Side-chain choices for a nanobody against a bacterial histidine kinase

The site on this bacterial histidine kinase poses a problem of mixed chemistry. Its helices and loops place hydrophobic side chains beside amides and charged groups, so a binder must cover the greasy parts while leaving the polar ones with a partner or access to water.

The target sequence is: MEKKRILVVDDEVGFTRMVRLNLEQTGVYEVREVNEGKNALTAARAFKPDVILLDVVMPDIDGGDVAASIQQDPILKRVPVIFVTAVVRKREAGSAGMVSGGALFLAKPIGIVELIEAIEAALGKPSSGA

The starting nanobody (VHH) is: EVQLLESGGGEVQPGGSLRLSCAASGFTFSDYIMSWYRQAPGKQREWVSTIFISGKANYAESVKGRFTISRDNAKNTLYLQMSSLRAEDTAVYYCAKIHFSPFIITEDLRSWGQGTLVTVKP

Modelled complex:
């Protein structure tokens, strides 16, 4: 019934806008953009996302610190976080991303099909054995 | 040129069934997410269903359990199987090809068919 709720946290307005417009065109997602990392926790509490897409390097706060704040929140800690960042190269992450420290990392530039696949995997699609 | 041609619409009694088809050409069908939308008289176009490249389907709540979206990549055809039809399902149904852009775009990037009319008698 309700659209899948995606929070995109990245200081690059062009990136968050591009992601929102592409994802919302599918009809499946409702996307909220956050362009100042310091606002991420407040926005997540208000929006109650099903998935958070989070940049690592932002001018006001480290994405790792944002993720730590999310993990400390009793409600939001269950929300999967996918890092989407230029810090990790495509060769190191691959098109399916990489897991480091228990988190999924996707390298920029990211294709929207690749992003949707990661979101759907995080949402608990049919088991990985299917 | 992207071309989407819907068919299969018509009149049906409440509780009846119809199968809509959308014949696609001008692009590699299997590479794209496809959707159905509908527009009732005097209303805005609304989302009905989307099928991902993987084949995973998503539905608007108003049609969940009654409609089934599917695709046949070998025939470049998108389908919408509609059952348990109601008067409120009366609309022109549109096939849409979802296009992604790596750039900021302020306009609708979807490619639309011309639509097929479904009328469910009151």
């Amino acid at each position: 019934m309700e659209k899948k709720r995606i929070l995109v946290v990245d200081d690059e307005v062009g990136f968050t806008r591009m992601v929102r417009l592409n994802l919302e065109q599918t009809g499946v997602y409702e996307v909220r953009e956050v362009n100042e990392g310091k606002n991420a926790l407040t926005a997540a509490r208000a929006f109650k996302p099903d998935v958070i897409l989070l940049d690592v390097v932002m001018p006001d706060i480290d994405g790792g610190d944002v993720a730590a704040s999310i993990q400390q929140d009793p409600i939001l800690k269950r929300v999967p976080v996918i890092f989407v960042t230029a810090v990790v190269r495509k060769r190191e992450a691959g098109s399916a991303g990489m897991v480091s420290g228990g988190a999924l990392f996707l390298a920029k530039p990211i294709g929207i099909v690749e992003l949707i696949e990661a979101i759907e995997a995080a949402l608990g699609k049919p088991s990985s054995g299917a | 040129e992207v071309q989407l041609l819907e068919s299969g619409g018509g009149e049906v009694q409440p509780g009846g069934s119809l199968r809509l088809s959308c014949a696609a050409s001008g692009f590699t069908f299997s590479d794209y997410i496809m959707s159905w939308y509908r527009q009732a008289p005097g209303k805005q176009r609304e989302w009905v269903s989307t099928i991902f490249i993987s084949g995973k389907a998503n539905y608007a709540e108003s049609v969940k359990g009654r409609f089934t979206i599917s695709r046949d990549n070998a025939k470049n055809t998108l389908y919408l199987q509609m059952s348990s039809l109601r008067a409120e399902d009366t609309a022109v149904y549109y096939c849409a090809k979802i296009h992604f852009s790596p750039f900021i775009i302020t306009e609708d990037l979807r490619s639309w068919g011309q639509g097929t009319l479904v009328t469910v008698k009151p």

Numbering runs sequentially along each chain, without an antibody scheme. The structures and outcomes here are all computed, so they are plausible estimates and not measurements. Each round makes one or more swaps in the incumbent, the best design so far.

Q: In the binder's CDR3 loop, Phe100 rests against target Asn22, Thr26, Ile112, Val113 and Ile116. How does Phe100Met fare?

A: It ranks worse than the starting design, which stays the incumbent. The variant cannot be placed reliably on the target. Flexible methionine probably fills this largely hydrophobic patch less well than a flat, rigid ring.

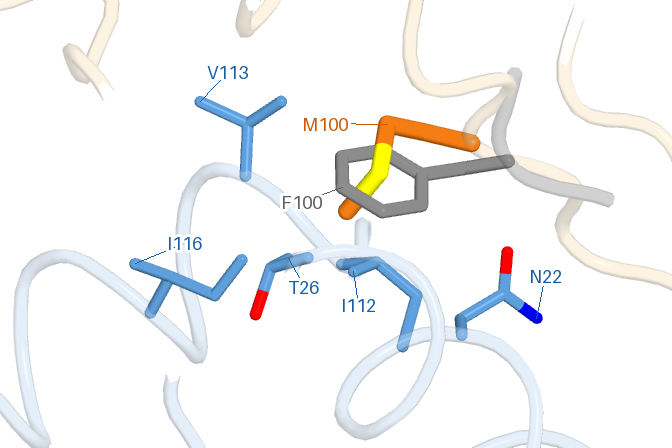
Phe100Met is shown with the old side chain in gray, the new one in orange, and target Asn22, Thr26, Ile112, Val113 and Ile116 in blue. In every panel, a dashed line is a polar contact in that particular model; the discussion ignores those that don't recur across predictions.

Q: Binder Asn58, in CDR2, hydrogen-bonds to target Lys4 and touches Val28. What does Asn58Leu do?

A: The swap is expected to reduce affinity and is dropped. Its binding geometry is uncertain, but leucine's side chain cannot accept a hydrogen bond, which may leave the lysine without a partner.

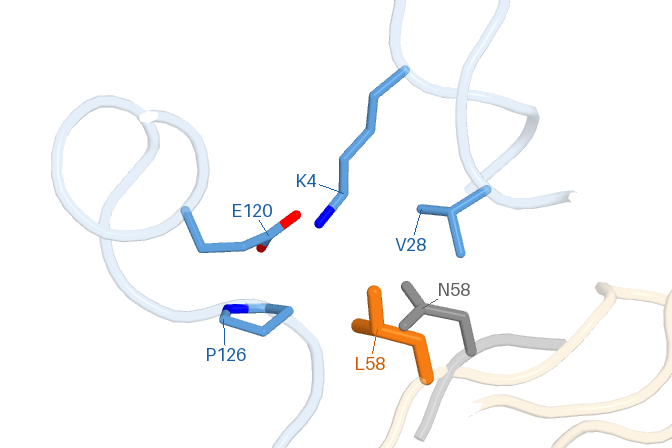
Asn58Leu is shown with target Lys4, Val28, Glu120 and Pro126.

Q: Also in CDR2, Thr50 hydrogen-bonds to the backbone of target Thr26 and leans on Val28. What about Thr50Ser?

A: Serine underperforms in silico, so threonine stays. No dependable arrangement of the complex emerges. Serine keeps the hydroxyl but lacks the methyl group, which may both contact Val28 and orient the hydrogen bond.

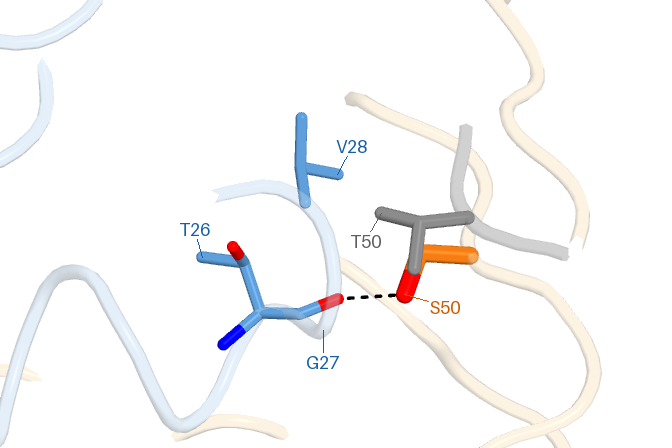
Thr50Ser is shown with target Thr26, Gly27 and Val28.

Q: In CDR3, Phe100 covers the patch around target Ile112, while Phe103 only grazes target Met18. What follows from Phe100Ile with Phe103Asn?

A: The pair ranks worse and is set aside. Its contacts cannot be assigned with confidence. Losing the ring at position 100 would fit the methionine result, though either swap could be responsible.

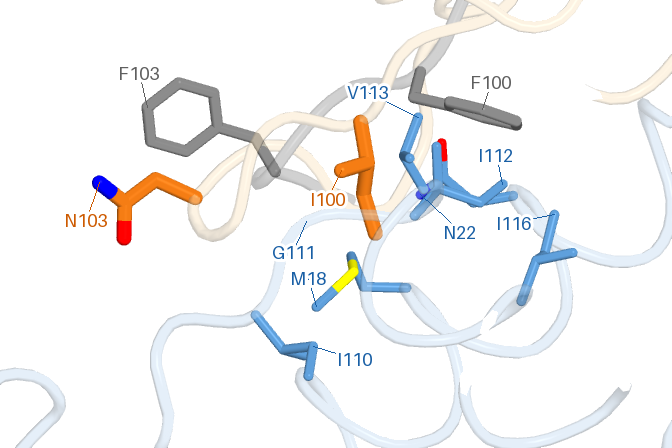
Phe100Ile and Phe103Asn are shown with target residues including Met18, Asn22, Ile112, Val113 and Ile116.

Q: His99 in CDR3 makes only glancing contact with target Asn22 and Gln25. How does His99Asp compare?

A: It outperforms the starting design in silico and becomes the incumbent. Aspartate brushes the same residues just as lightly, so the contacts do not explain the gain. An effect on the loop's shape or charge is possible.

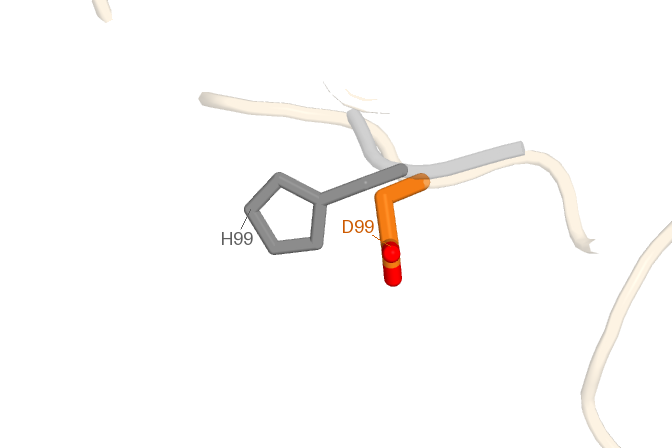
His99Asp is shown, with no target residue near enough to draw.

Q: Further along CDR3, Ile105 lies against target Leu21 and Asn22. What is the effect of Ile105Ser?

A: This swap is expected to enhance affinity, and it joins Asp99 in the incumbent. Serine keeps only a faint contact with Leu21. Since the gain comes with less contact, a small side chain may let the rest of the loop settle better against the helix.

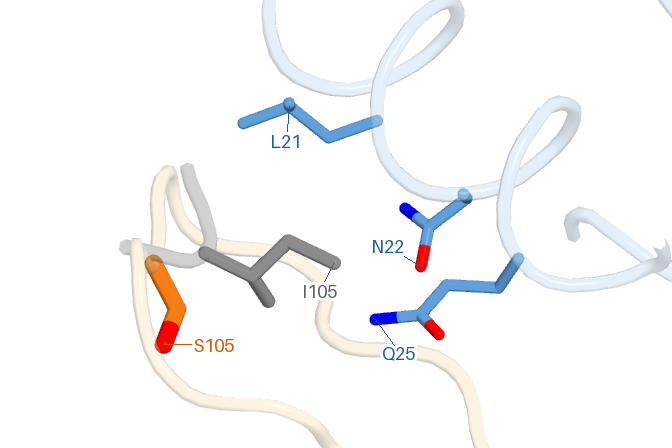
Ile105Ser is shown with target Leu21, Asn22 and Gln25.

Q: In CDR2, Thr50 bonds to the backbone of target Thr26 and touches Val28, while its neighbor Phe52 spans target Val28, Tyr29, Ile116 and Glu120. How do Thr50Gly and Phe52Thr fare together?

A: They rank far worse, and neither is kept. The prediction offers no trustworthy placement. Removing a hydrogen bond and a broad aromatic surface at once probably strips away much of CDR2's support, though the two costs cannot be separated.

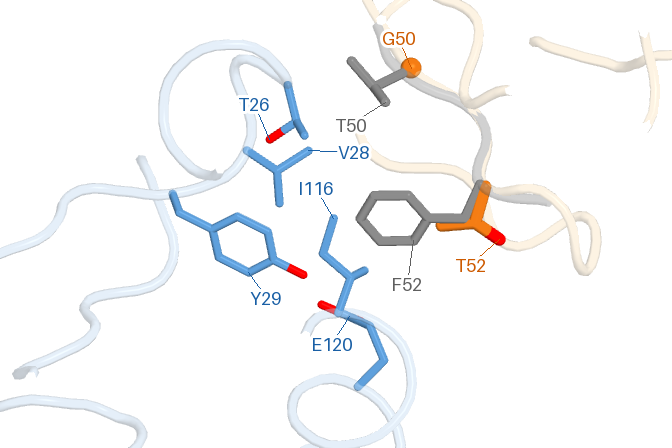
Thr50Gly and Phe52Thr are laid onto the earlier design's pose, with target Thr26, Val28, Tyr29, Ile116 and Glu120.

Q: Ser101 in CDR3 uses its backbone to hydrogen-bond to target Asn22. What happens with Ser101Glu?

A: The variant underperforms by a wide margin in silico and is discarded. How it would sit on the target is unclear. Glutamate has the same backbone groups, so its bulk or charge may keep the loop from bringing them up to Asn22.

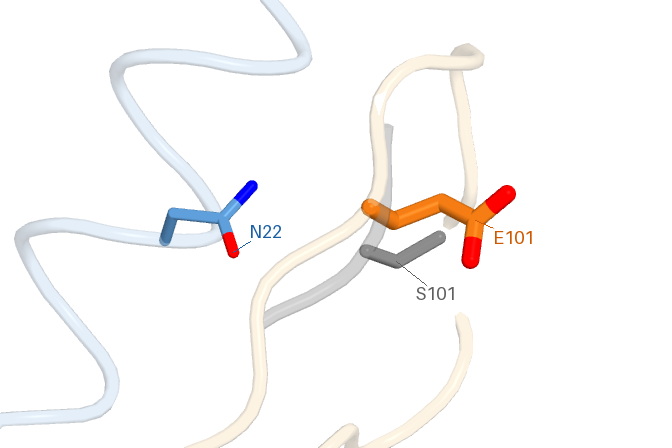
Ser101Glu is shown with target Asn22.

Q: Lys56 in CDR2 forms a salt bridge with target Glu120. Where does Lys56Arg rank?

A: It ranks far worse, so lysine remains. No binding mode is predicted with confidence. The positive charge is preserved, which suggests that arginine's longer reach or wider tip fits this spot poorly.

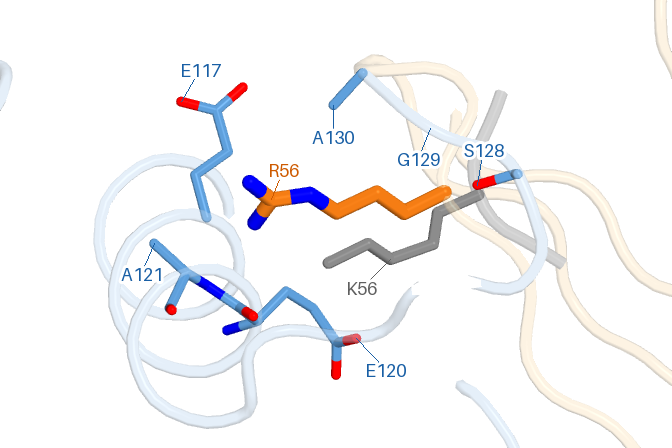
Lys56Arg is shown with target residues including Glu117, Glu120 and Ala121.

Q: Asp108 in CDR3 just brushes target Gln25. What does Asp108Asn bring?

A: It is expected to reduce affinity sharply, and the incumbent stands. The variant has no well-defined placement, and so light an original contact does not account for the loss. Because the two side chains are similar in shape, the negative charge may help organize the loop.

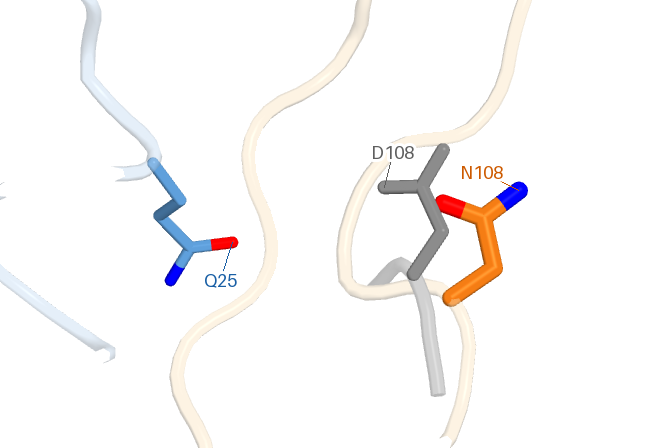
Asp108Asn is shown with target Gln25.

Q: The incumbent's Ser105 lightly touches target Leu21. How does Ser105Asn turn out?

A: Asparagine ranks far worse, and serine is retained. Asn105 makes no consistent contact with the target, and neighboring binder Ile104 loses its contact with target Arg17. This suggests a shift in the loop, and fits a preference for small size at position 105 over polarity alone.

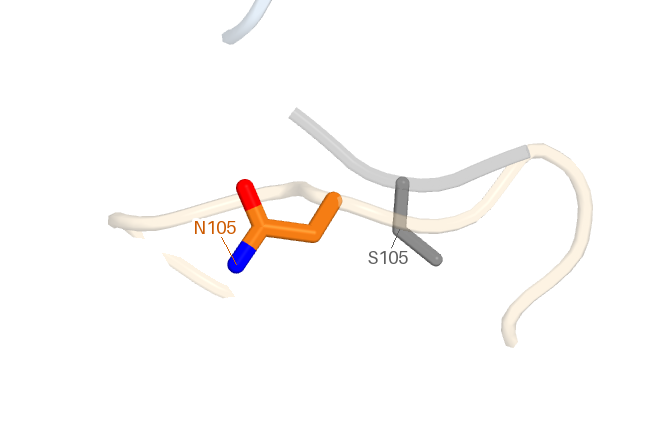
Ser105Asn is shown, with no target residue within drawing range.

Q: Binder Ser101 makes its backbone bond to target Asn22, and binder Asp108 skims target Gln25. What comes of combining Ser101Gly with Asp108Glu?

A: The combination underperforms heavily in silico and is not carried forward. Its interface is unresolved. Glycine may loosen the loop, or glutamate may hold the charge too far out, but neither swap is tested alone.

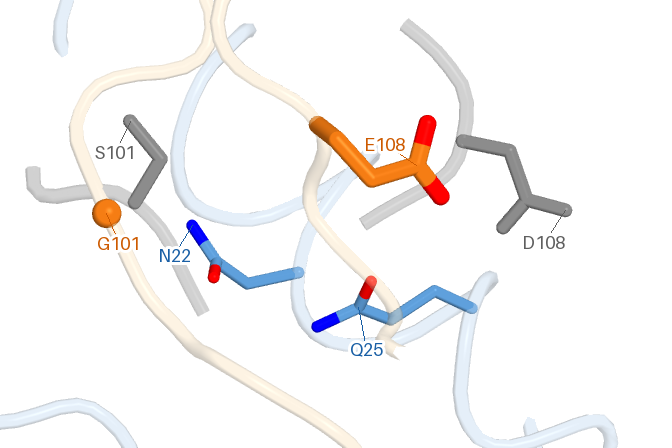
Ser101Gly and Asp108Glu are shown with target Asn22 and Gln25.

Q: Near the end of CDR3, Arg110 hydrogen-bonds to target Gln25. What about Arg110Tyr?

A: The swap is expected to reduce affinity greatly, so arginine stays. No reliable complex is predicted. A stiff, neutral tyrosine may be unable to reproduce the bond made by arginine's long, flexible side chain.

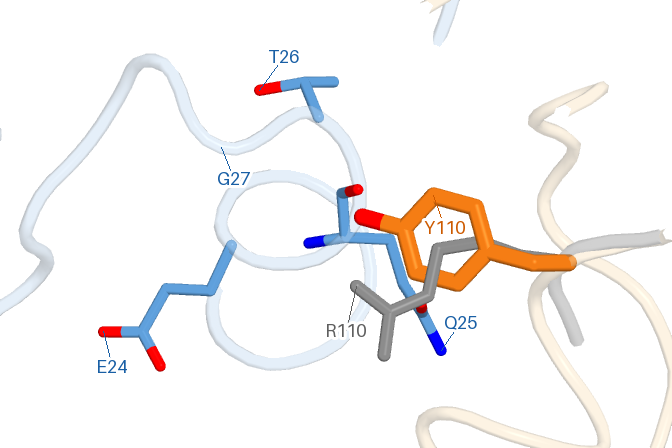
Arg110Tyr is laid onto the earlier design's pose, with target Glu24, Gln25, Thr26 and Gly27.

Q: Asn58 in CDR2 bonds to target Lys4 and touches Val28, while Ile104 in CDR3 meets target Gly14 and Arg17. How do Asn58Arg and Ile104Pro perform together?

A: They outperform the incumbent in silico, and both are kept. Arg58 lies against target Lys4 and Val28 and forms a salt bridge with Glu120, which may offset the repulsion from Lys4. Pro104 contacts target Arg17 and Met18 and may stiffen the loop, while binder Glu107 gains a hydrogen bond from its backbone to target Gln25. Neither swap can be credited alone.

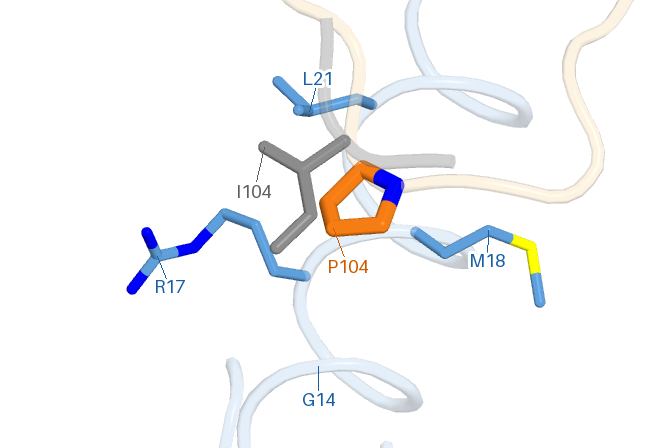
Ile104Pro is shown with target Gly14, Arg17, Met18 and Leu21.

Q: Binder Phe100 still sits among target Asn22, Thr26, Ile112, Val113 and Ile116. What does Phe100Tyr do?

A: It ranks far worse, leaving the incumbent unchanged. Its position on the target is uncertain. The added hydroxyl may be crowded or buried without a partner, and together with the earlier swaps here, this suggests a patch closely matched to phenylalanine.

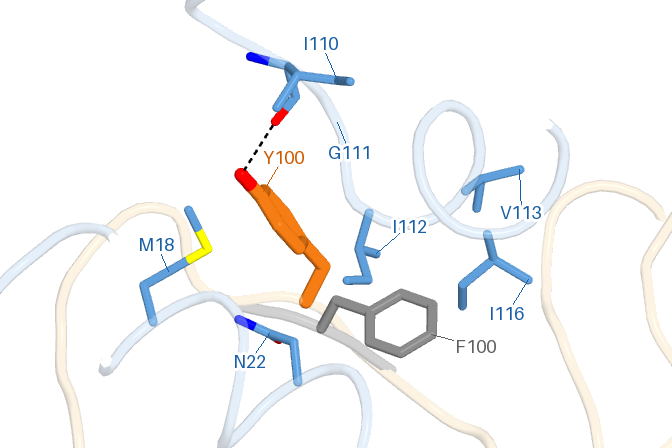
Phe100Tyr is shown with target residues including Met18, Asn22, Ile112, Val113 and Ile116.

The best design of the series carries Asn58Arg, His99Asp, Ile104Pro and Ile105Ser. It ranks far better than the start, and its interface is predicted with moderate confidence.

Its sequence is: EVQLLESGGGEVQPGGSLRLSCAASGFTFSDYIMSWYRQAPGKQREWVSTIFISGKARYAESVKGRFTISRDNAKNTLYLQMSSLRAEDTAVYYCAKIDFSPFPSTEDLRSWGQGTLVTVKP

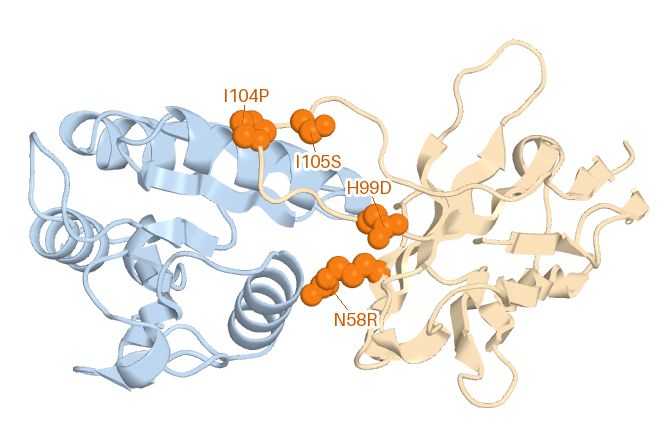
The whole final complex shows the target in pale blue and the binder in pale orange, with side chains that differ from the start as orange spheres.

For this target, the predictions favor a hydrophobic center with closely fitted polar contacts around it. Binder Phe100 covers target Ile112, Val113 and Ile116, while binder Phe52 spans target Val28 and Ile116. In CDR2, they favor threonine at 50 to bond with the target backbone, lysine at 56 to pair with target Glu120, and a hydrogen-bonding side chain at 58. In CDR3, they favor aspartate at 99 and 108, small serines at 101 and 105, and arginine at 110 to reach target Gln25. Arg58 and Pro104 are supported only as a pair.

The predictions argue against replacing the binder's Phe100, trimming Thr50, putting leucine at 58 or enlarging either of those serines. They also discourage treating similar residues as interchangeable, since Lys56Arg, Asp108Asn and Phe100Tyr each carry a large predicted cost.